Interviewer: The starting design is an antibody Fv directed at acyl carrier protein from Vibrio.

The target sequence is: MNDSQVFQLIKDAMVELFELDPNDVVLDAHIVDDLELDSIDAVDLIVHLQRQTDIKIKPEEFKSVRRVEDIVAVVLSLVETAEA

The starting design is: VH: EVQLQESGPSLVKPSQTLSLTCSVTGDSVTSGEWSWIRKFPGNKLEYMGYIESDGSTLYHPSLKSRISITRDTSKNQHYLQLSSVTTEDTATYYCANRGLDYWGEGTLVTVSA VL: DIVLTQSPATLSVTPGDSVSLSCRASQSVHFLLHWYQQKSHESPRLLIKYANELESGIPSRFSGSGSGTDFTLSINSVETEDFGMYFCQQSVNHLFTFGGGTKLEIK

Computed backbone of the complex, before any changes:
Amino acid sequence: MNDSQVFQLIKDAMVELFELDPNDVVLDAHIVDDLELDSIDAVDLIVHLQRQTDIKIKPEEFKSVRRVEDIVAVVLSLVETAEA
Amino acid sequence: EVQLQESGPSLVKPSQTLSLTCSVTGDSVTSGEWSWIRKFPGNKLEYMGYIESDGSTLYHPSLKSRISITRDTSKNQHYLQLSSVTTEDTATYYCANRGLDYWGEGTLVTVSA
Amino acid sequence: DIVLTQSPATLSVTPGDSVSLSCRASQSVHFLLHWYQQKSHESPRLLIKYANELESGIPSRFSGSGSGTDFTLSINSVETEDFGMYFCQQSVNHLFTFGGGTKLEIK
């Protein structure tokens, strides 16, 4: 998967799971301040993304996540590791 | 429009603590993530660290033992403290938001005996 | 540590020339690479975000390209106000790093 595909996957997941406006899910959107998501939402997203990608995602990999772009970077790194 | 302004002493003696204030004005940015960056003579930029909306911080590893970034959200201010300074800490210091799309004007701090 | 290496260090041009500035990362930064301009006595100004997204208010003669480890900032027909320093910056791992800069100067 490339950068654009991963971003779109994450955006679609966030829109579906949290009923967000697609126009609000931009790379520099702050998860808490802009999208009003919390730690329970983070668990839901992880479970959803694991089903979609068949990639194991540990909650600690999301500890440094603050913005949508951070989620994209985590997933891209995991995809790259799994494909190696 | 968000505006940032650095303030503090322009001259600090070696071994002292450098203390700077960033004042944020403009639109209602009452919480957020705030960064400190410095530019050395010779045009080298160094990201020093930032403070999150929840108060947690992340610092450049080379500065971790000497740096403290704090804030007062009621005053819309955030602060840089850099302890045990040497002449190598002479730089222009900028505050910015985390996305680095809003920067202060910068303040030159000279470390000299 | 992700090291960003910019080249050339100095680029001397005449207004009207078209130029390209290079930024190379020591490991993949995907598309999380941004470009800044800093003129004398001014603060850095964001030009390009996410490799190729032109920031609002930046003239269309600026463009960015690349992904992974190799990135280019292009200026089509340099204007006199474009002279100054240009920095790339990566945002992959929260410890942002900057390139060493390229000085764009008048020939």

How does it sit on the target?

Designer: All structures and shifts in binding here are computed predictions, with no measurement to confirm them. Numbering runs sequentially along each chain.

Light-chain F31 lies against target D3, L27 and V72. Light-chain H30 rests on target L76 and hydrogen-bonds to E80, while light-chain L32 touches target A73. Light-chain Y50 meets target L27 and E69, and light-chain H94 reaches target S64. Heavy-chain E52 forms a salt bridge with target R66, and heavy-chain R98 pairs with target E69 and D70, although it sits near the similarly charged R67.

Interviewer: Take heavy-chain R98K with light-chain Y50W and S91D. R98 has those salt bridges, Y50 hydrogen-bonds to target E69, and S91 has no stable contact. True or false: this mutant boosts affinity.

Designer: False; predicted affinity drops sharply, and the starting design remains the parent sequence. No reliable pose emerges, so contacts cannot show which change is responsible.

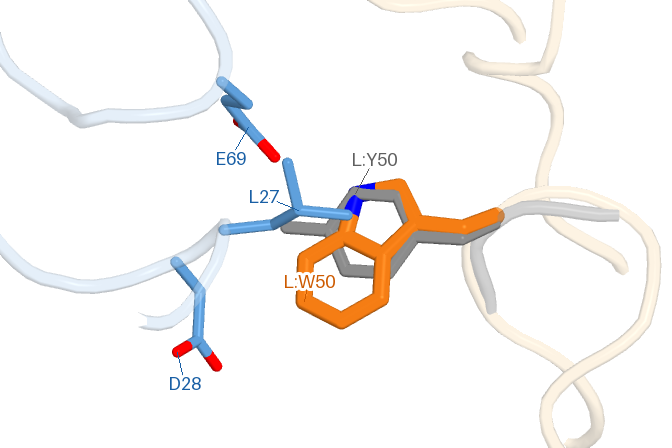
Light-chain Y50W is overlaid on the parent pose near target L27, D28 and E69, with the old side chain gray, the new one orange and target residues blue. The close-ups each come from a single predicted structure, whose polar contacts are dashed; the description keeps to bonds found in a majority of the models.

Interviewer: Heavy-chain D54 and S56 graze target R66, and light-chain F31 covers target D3, L27 and V72. What do heavy-chain D54S and S56D with light-chain F31I do to affinity?

Designer: They are predicted to reduce it, and the placement is uncertain. Isoleucine may cover that patch less well than a flat ring, but the relocated heavy-chain charge could also matter.

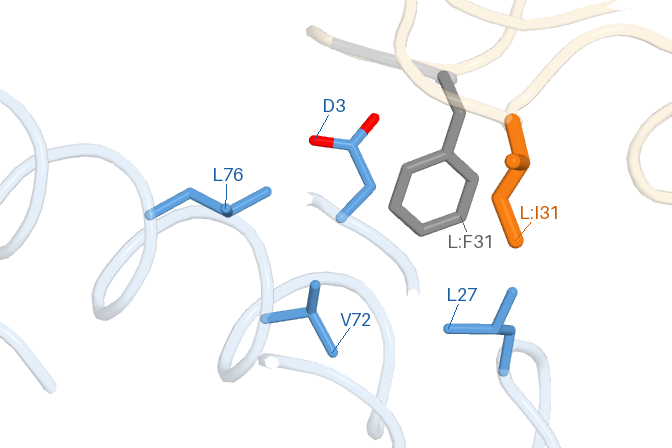
Light-chain F31I is shown with target D3, L27, V72 and L76.

Interviewer: Heavy-chain E33 brushes target H30, R66 and R67, while heavy-chain Y50 has no lasting contact. Is the binder improved by heavy-chain E33K and Y50N?

Designer: It appears not; computed binding worsens. Without a dependable pose, the contacts offer no explanation.

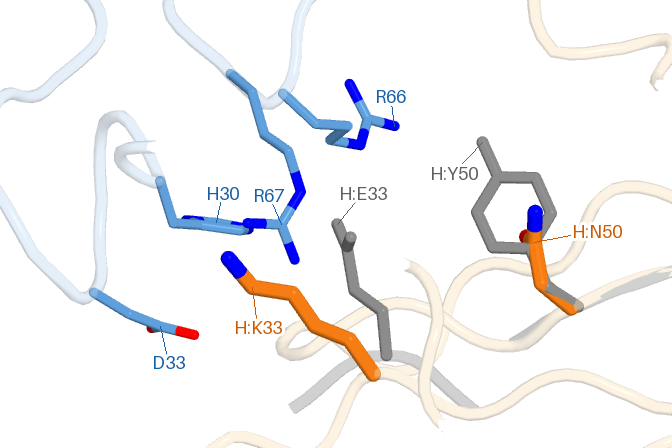
Heavy-chain E33K and Y50N are overlaid on the parent pose near target H30, D33, R66 and R67.

Interviewer: Heavy-chain S31 only just reaches target D33, and light-chain F31 sits on target D3, L27 and V72. Do heavy-chain S31N and light-chain F31N improve complementarity?

Designer: No, modelled binding is much worse, with no settled placement. A small polar amide is probably a poor partner for leucine and valine, though the two changes are not separated.

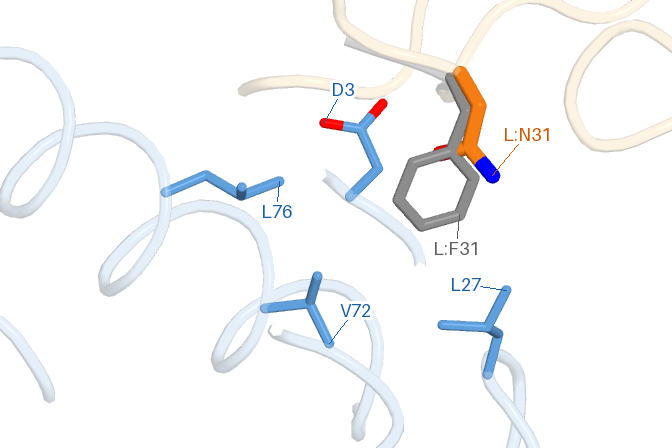
Light-chain F31N is overlaid on the parent pose near target D3, L27, V72 and L76.

Interviewer: Heavy-chain Y50 and G99 make no consistent contact, while light-chain Y50 touches target L27 and E69. How do heavy-chain Y50N and G99L with light-chain Y50H alter recognition?

Designer: Predicted recognition improves greatly, and this mutant becomes the parent sequence. Heavy-chain L99 lies against target D28 and R67. Light-chain H50 keeps the contact with target L27 and hydrogen-bonds to both D28 and E69. Elsewhere, hydrogen bonds form from heavy-chain S53 to target D33 and from light-chain H30 to target S77, while heavy-chain R98 loses its bridge to target D70.

Leucine plausibly fills space that glycine leaves empty, and the compact, polar histidine may suit its acidic neighbours. No single change can take the credit.

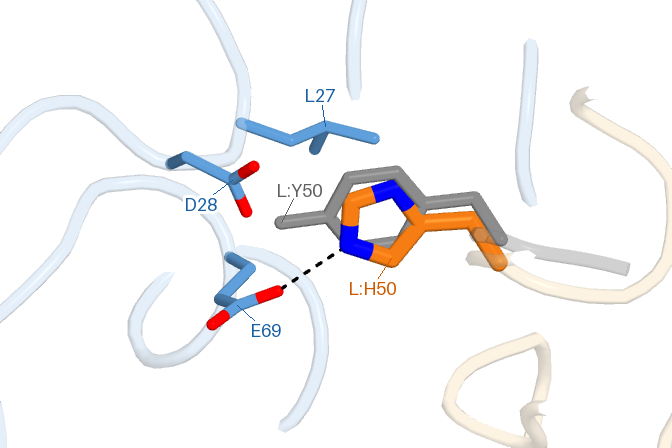
Light-chain Y50H is shown with target L27, D28 and E69.

Interviewer: Now heavy-chain S56 has no regular partner, heavy-chain L99 meets target D28 and R67, and light-chain F31 spans target D3, L27, E69, V72 and L76. I need a binder at least as good as the parent sequence. Do heavy-chain S56G and L99I with light-chain F31D clear that bar?

Designer: No, the prediction falls far short and gives no trustworthy pose. Aspartate would put a negative charge on a hydrophobic patch bordered by acids, a likely cost whatever the other changes do.

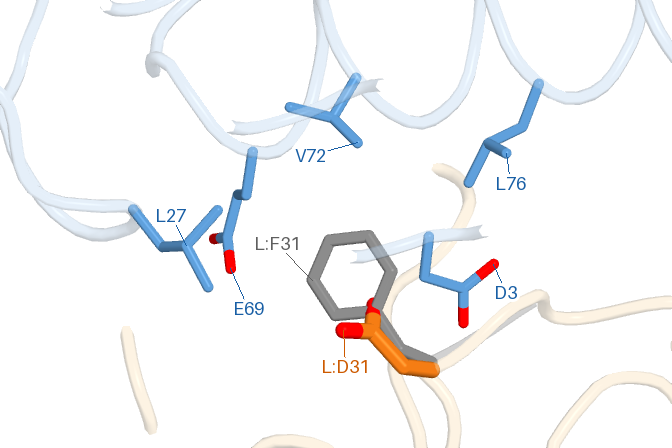
Light-chain F31D is overlaid on the parent pose near target D3, L27, E69, V72 and L76.

Interviewer: In the parent sequence, heavy-chain R98 now only grazes target R67. True or false: heavy-chain R98D boosts affinity.

Designer: True, predicted affinity goes up, and the change is carried forward. D98 forms a salt bridge with target R67, so replacing a like charge with an opposite one is the likely reason. Hydrogen bonds also appear from heavy-chain N50 to target R66, heavy-chain E52 to target H30, and light-chain N93 to target S64.

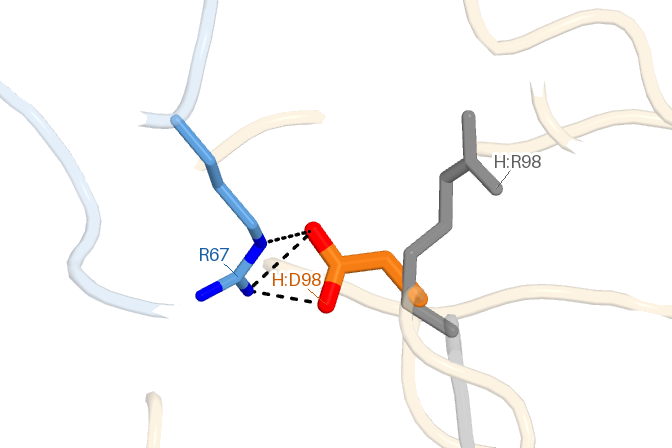
Heavy-chain R98D is shown with target R67.

Interviewer: Heavy-chain E33 has no stable contact at this point, and light-chain L32 leans on target E69. What happens to affinity with heavy-chain E33L and light-chain L32G?

Designer: Computed affinity falls steeply, and the pose is unresolved. Glycine removes a packing side chain and may loosen the loop carrying light-chain F31, although the heavy-chain change may contribute.

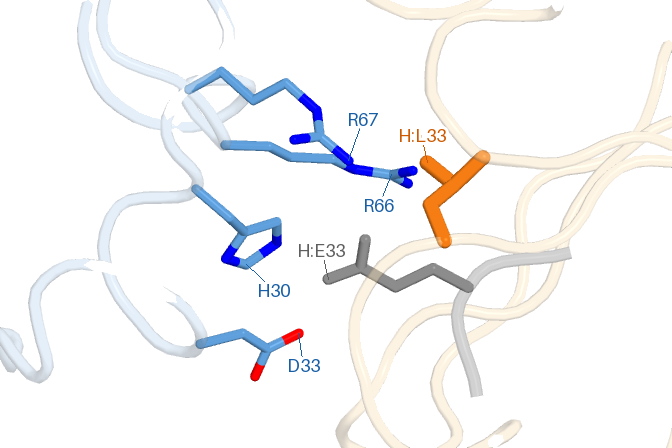
Heavy-chain E33L is overlaid on the parent pose near target H30, D33, R66 and R67.

Interviewer: Neither heavy-chain E33 nor light-chain L33 consistently touches the target. Is the binder improved by heavy-chain E33K with light-chain L33F?

Designer: It appears so, by a large predicted margin, and both join the parent sequence. Heavy-chain K33 rests against target H30 and forms a salt bridge with D33, despite the positive R67 nearby. Light-chain F33 makes no steady contact, but its neighbour L32 regains target A73. Light-chain N93 loses its hydrogen bond to target S64.

The new bridge is a plausible cause, though F33 could help indirectly. Heavy-chain E33K with Y50N fares worse in the starting design, so any benefit from lysine seems to depend on its surroundings.

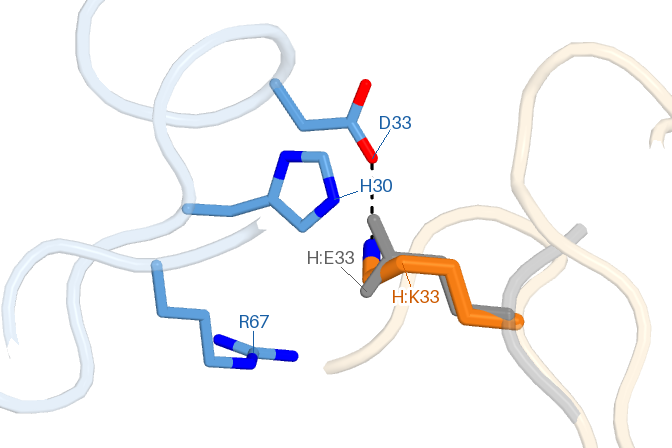
Heavy-chain E33K is shown with target H30, D33 and R67.

Interviewer: Heavy-chain K33 pairs with target D33, and light-chain H30 lies along target A73, L76 and S77. Do heavy-chain K33E and light-chain H30R improve complementarity?

Designer: No, predicted binding worsens greatly. Light-chain R30 gains a salt bridge with target E80 but leaves A73. Heavy-chain E33 bridges to target R67 and hydrogen-bonds to target H30, yet sits near the negative D33. That repulsion may outweigh the new bridges, though either change could be responsible.

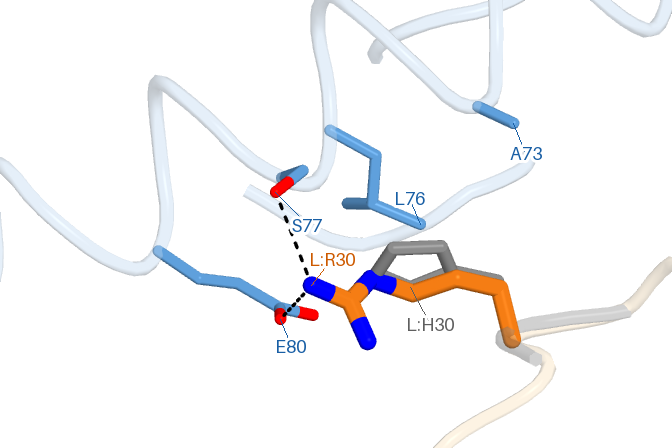
Light-chain H30R is shown with target A73, L76, S77 and E80.

Interviewer: Heavy-chain D98 holds a salt bridge with target R67. How does heavy-chain D98L alter recognition?

Designer: Modelled recognition becomes much worse. Leucine hardly reaches target R67, and the bridge is gone. Since aspartate outperforms both arginine and leucine in single changes, its negative charge is probably what counts.

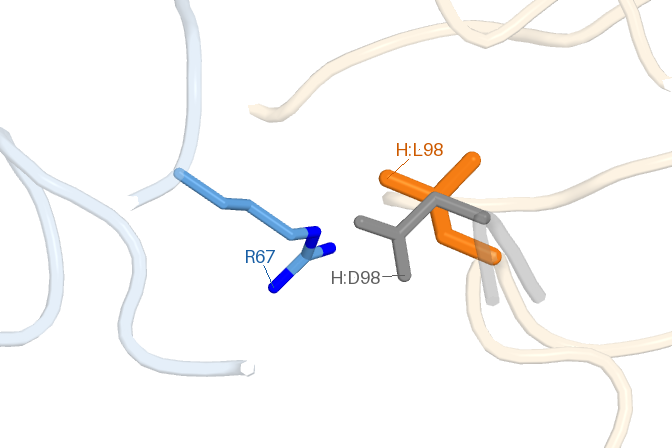
Heavy-chain D98L is shown with target R67.

Interviewer: Light-chain F31 covers the patch around target V72, and light-chain L32 touches target E69 and A73. Is a mutant with light-chain F31Y and L32Y at least as good as the parent sequence?

Designer: No, it is predicted to fall well short, with no clear placement. Two adjacent tyrosines may be too bulky against this target helix.

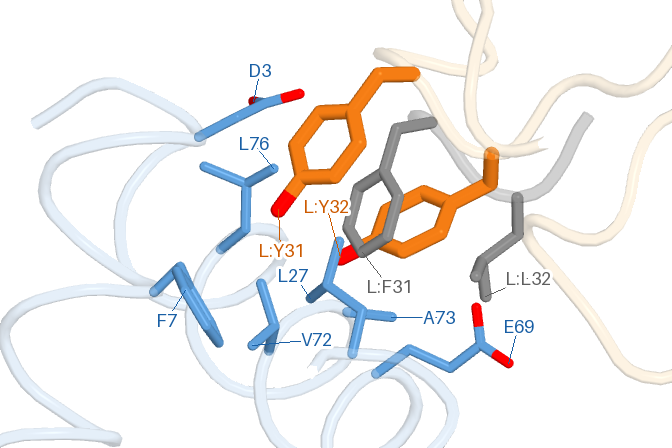
Light-chain F31Y and L32Y are shown with target D3, F7, L27, E69, V72, A73 and L76.

Interviewer: Heavy-chain L99 rests against target D28 and R67. True or false: heavy-chain L99D boosts affinity.

Designer: False; expected affinity drops a long way. D99 forms a salt bridge with target R67, but the leucine's packing disappears, and heavy-chain K33 loses target H30 and D33. A second acid beside heavy-chain D98 apparently cannot replace that nonpolar bulk.

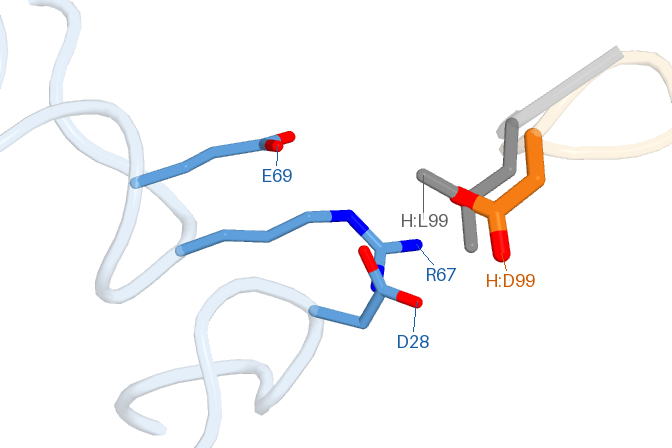
Heavy-chain L99D is shown with target D28, R67 and E69.

Interviewer: Light-chain F31 occupies its hydrophobic patch, while light-chain H94 lies against target R66 and D70, hydrogen-bonding to the latter. What do light-chain F31R and H94W do to affinity?

Designer: They reduce it markedly in the prediction, and no convincing pose remains. Arginine may suit the patch's nonpolar centre poorly despite the acidic rim, and tryptophan may disrupt the bond to target D70.

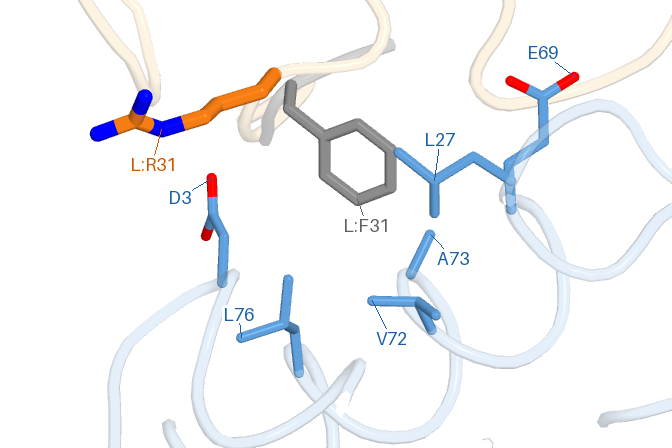
Light-chain F31R is overlaid on the parent pose near target D3, L27, E69, V72, A73 and L76.

Interviewer: Heavy-chain L99 touches target D28 and R67, and light-chain F31's partners include target L27, V72 and L76. Is the binder improved by heavy-chain L99F with light-chain F31E?

Designer: It appears not; computed binding is far weaker and the placement doubtful. Glutamate could be repelled by target D3 and E69, and phenylalanine could crowd the leucine's site, but these effects cannot be separated.

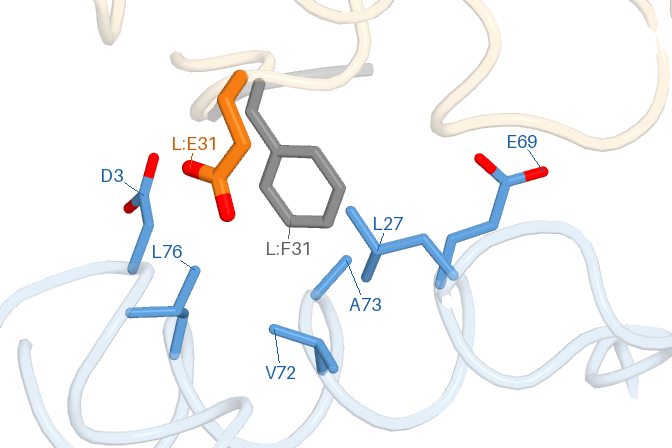
Light-chain F31E is overlaid on the parent pose near target D3, L27, E69, V72, A73 and L76.

Interviewer: Heavy-chain S56 has no lasting contact, and light-chain F31 sits on that same patch. Do heavy-chain S56P and light-chain F31Y improve complementarity?

Designer: No, modelled binding worsens. Y31 keeps the ring's contacts, adds target A73 and hydrogen-bonds to the backbone of target E69, but light-chain H30 loses its bond to target S77. P56 still has no regular partner. The hydroxyl may shift the light-chain loop, or proline may strain its own; the contacts do not settle it.

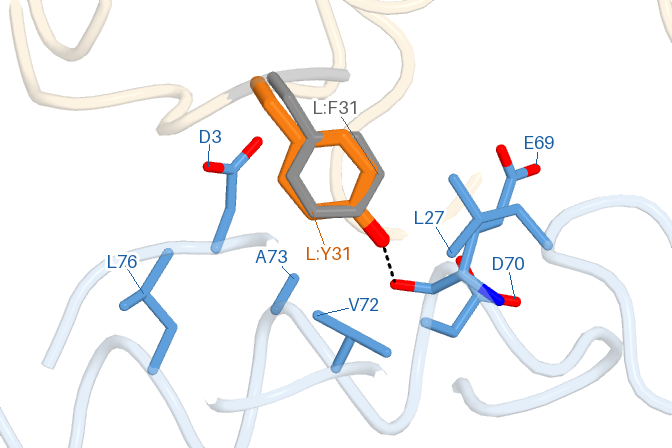
Light-chain F31Y is shown with target D3, L27, E69, D70, V72, A73 and L76.

Interviewer: Heavy-chain K33 engages target H30 and D33, and heavy-chain L99 meets target D28 and R67. How do heavy-chain K33E and L99S alter recognition?

Designer: Predicted recognition is far poorer. E33 pairs with target R66 instead, S99 makes no stable contact, and heavy-chain E52 loses its hydrogen bond to target H30. The new salt bridge probably cannot repay the loss of both the lysine's pairing and the leucine's packing.

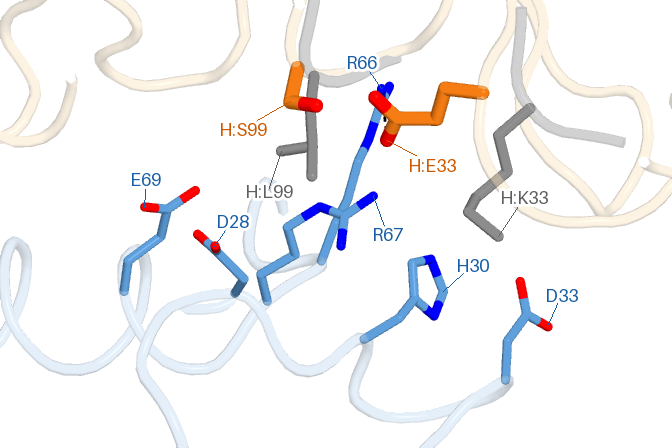
Heavy-chain K33E and L99S are shown with target D28, H30, D33, R66, R67 and E69.

Interviewer: Which design comes out best overall?

Designer: The one carrying heavy-chain E33K, Y50N, R98D and G99L with light-chain L33F and Y50H. It is predicted to bind far better than the starting design, and its interface is modelled with confidence.

Its sequence is: VH: EVQLQESGPSLVKPSQTLSLTCSVTGDSVTSGKWSWIRKFPGNKLEYMGNIESDGSTLYHPSLKSRISITRDTSKNQHYLQLSSVTTEDTATYYCANDLLDYWGEGTLVTVSA VL: DIVLTQSPATLSVTPGDSVSLSCRASQSVHFLFHWYQQKSHESPRLLIKHANELESGIPSRFSGSGSGTDFTLSINSVETEDFGMYFCQQSVNHLFTFGGGTKLEIK

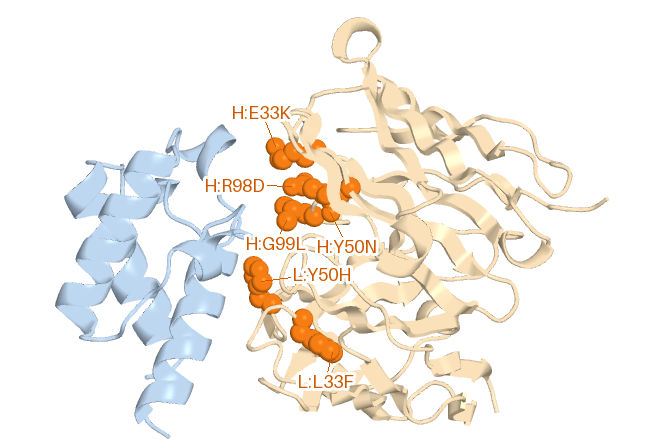
The whole final complex is shown with the target pale blue, the binder pale orange and the side chains that differ from the start as orange spheres.

Interviewer: What does this target want from a binder?

Designer: On the heavy-chain side, the predictions favor charges matched to particular partners: D98 for target R67, E52 for target R66 and, in this background, K33 for target D33. They also favor nonpolar heavy-chain L99 against target D28 and R67. The evidence is clearest for D98 and L99, where single changes isolate the effect.

On the light-chain side, they favor F31 on the hydrophobic patch of target L27, V72 and L76, with L32 alongside. Every mutant replacing F31 fares worse, though each carries other changes too. Light-chain histidines supply hydrogen bonds: H30 to target S77, H50 to target E69 and H94 to target D70.

The predictions argue against charged or small polar residues at light-chain 31, glycine or tyrosine at light-chain 32, losing the acid at heavy-chain 98, and trading the packing of heavy-chain L99 for another salt bridge.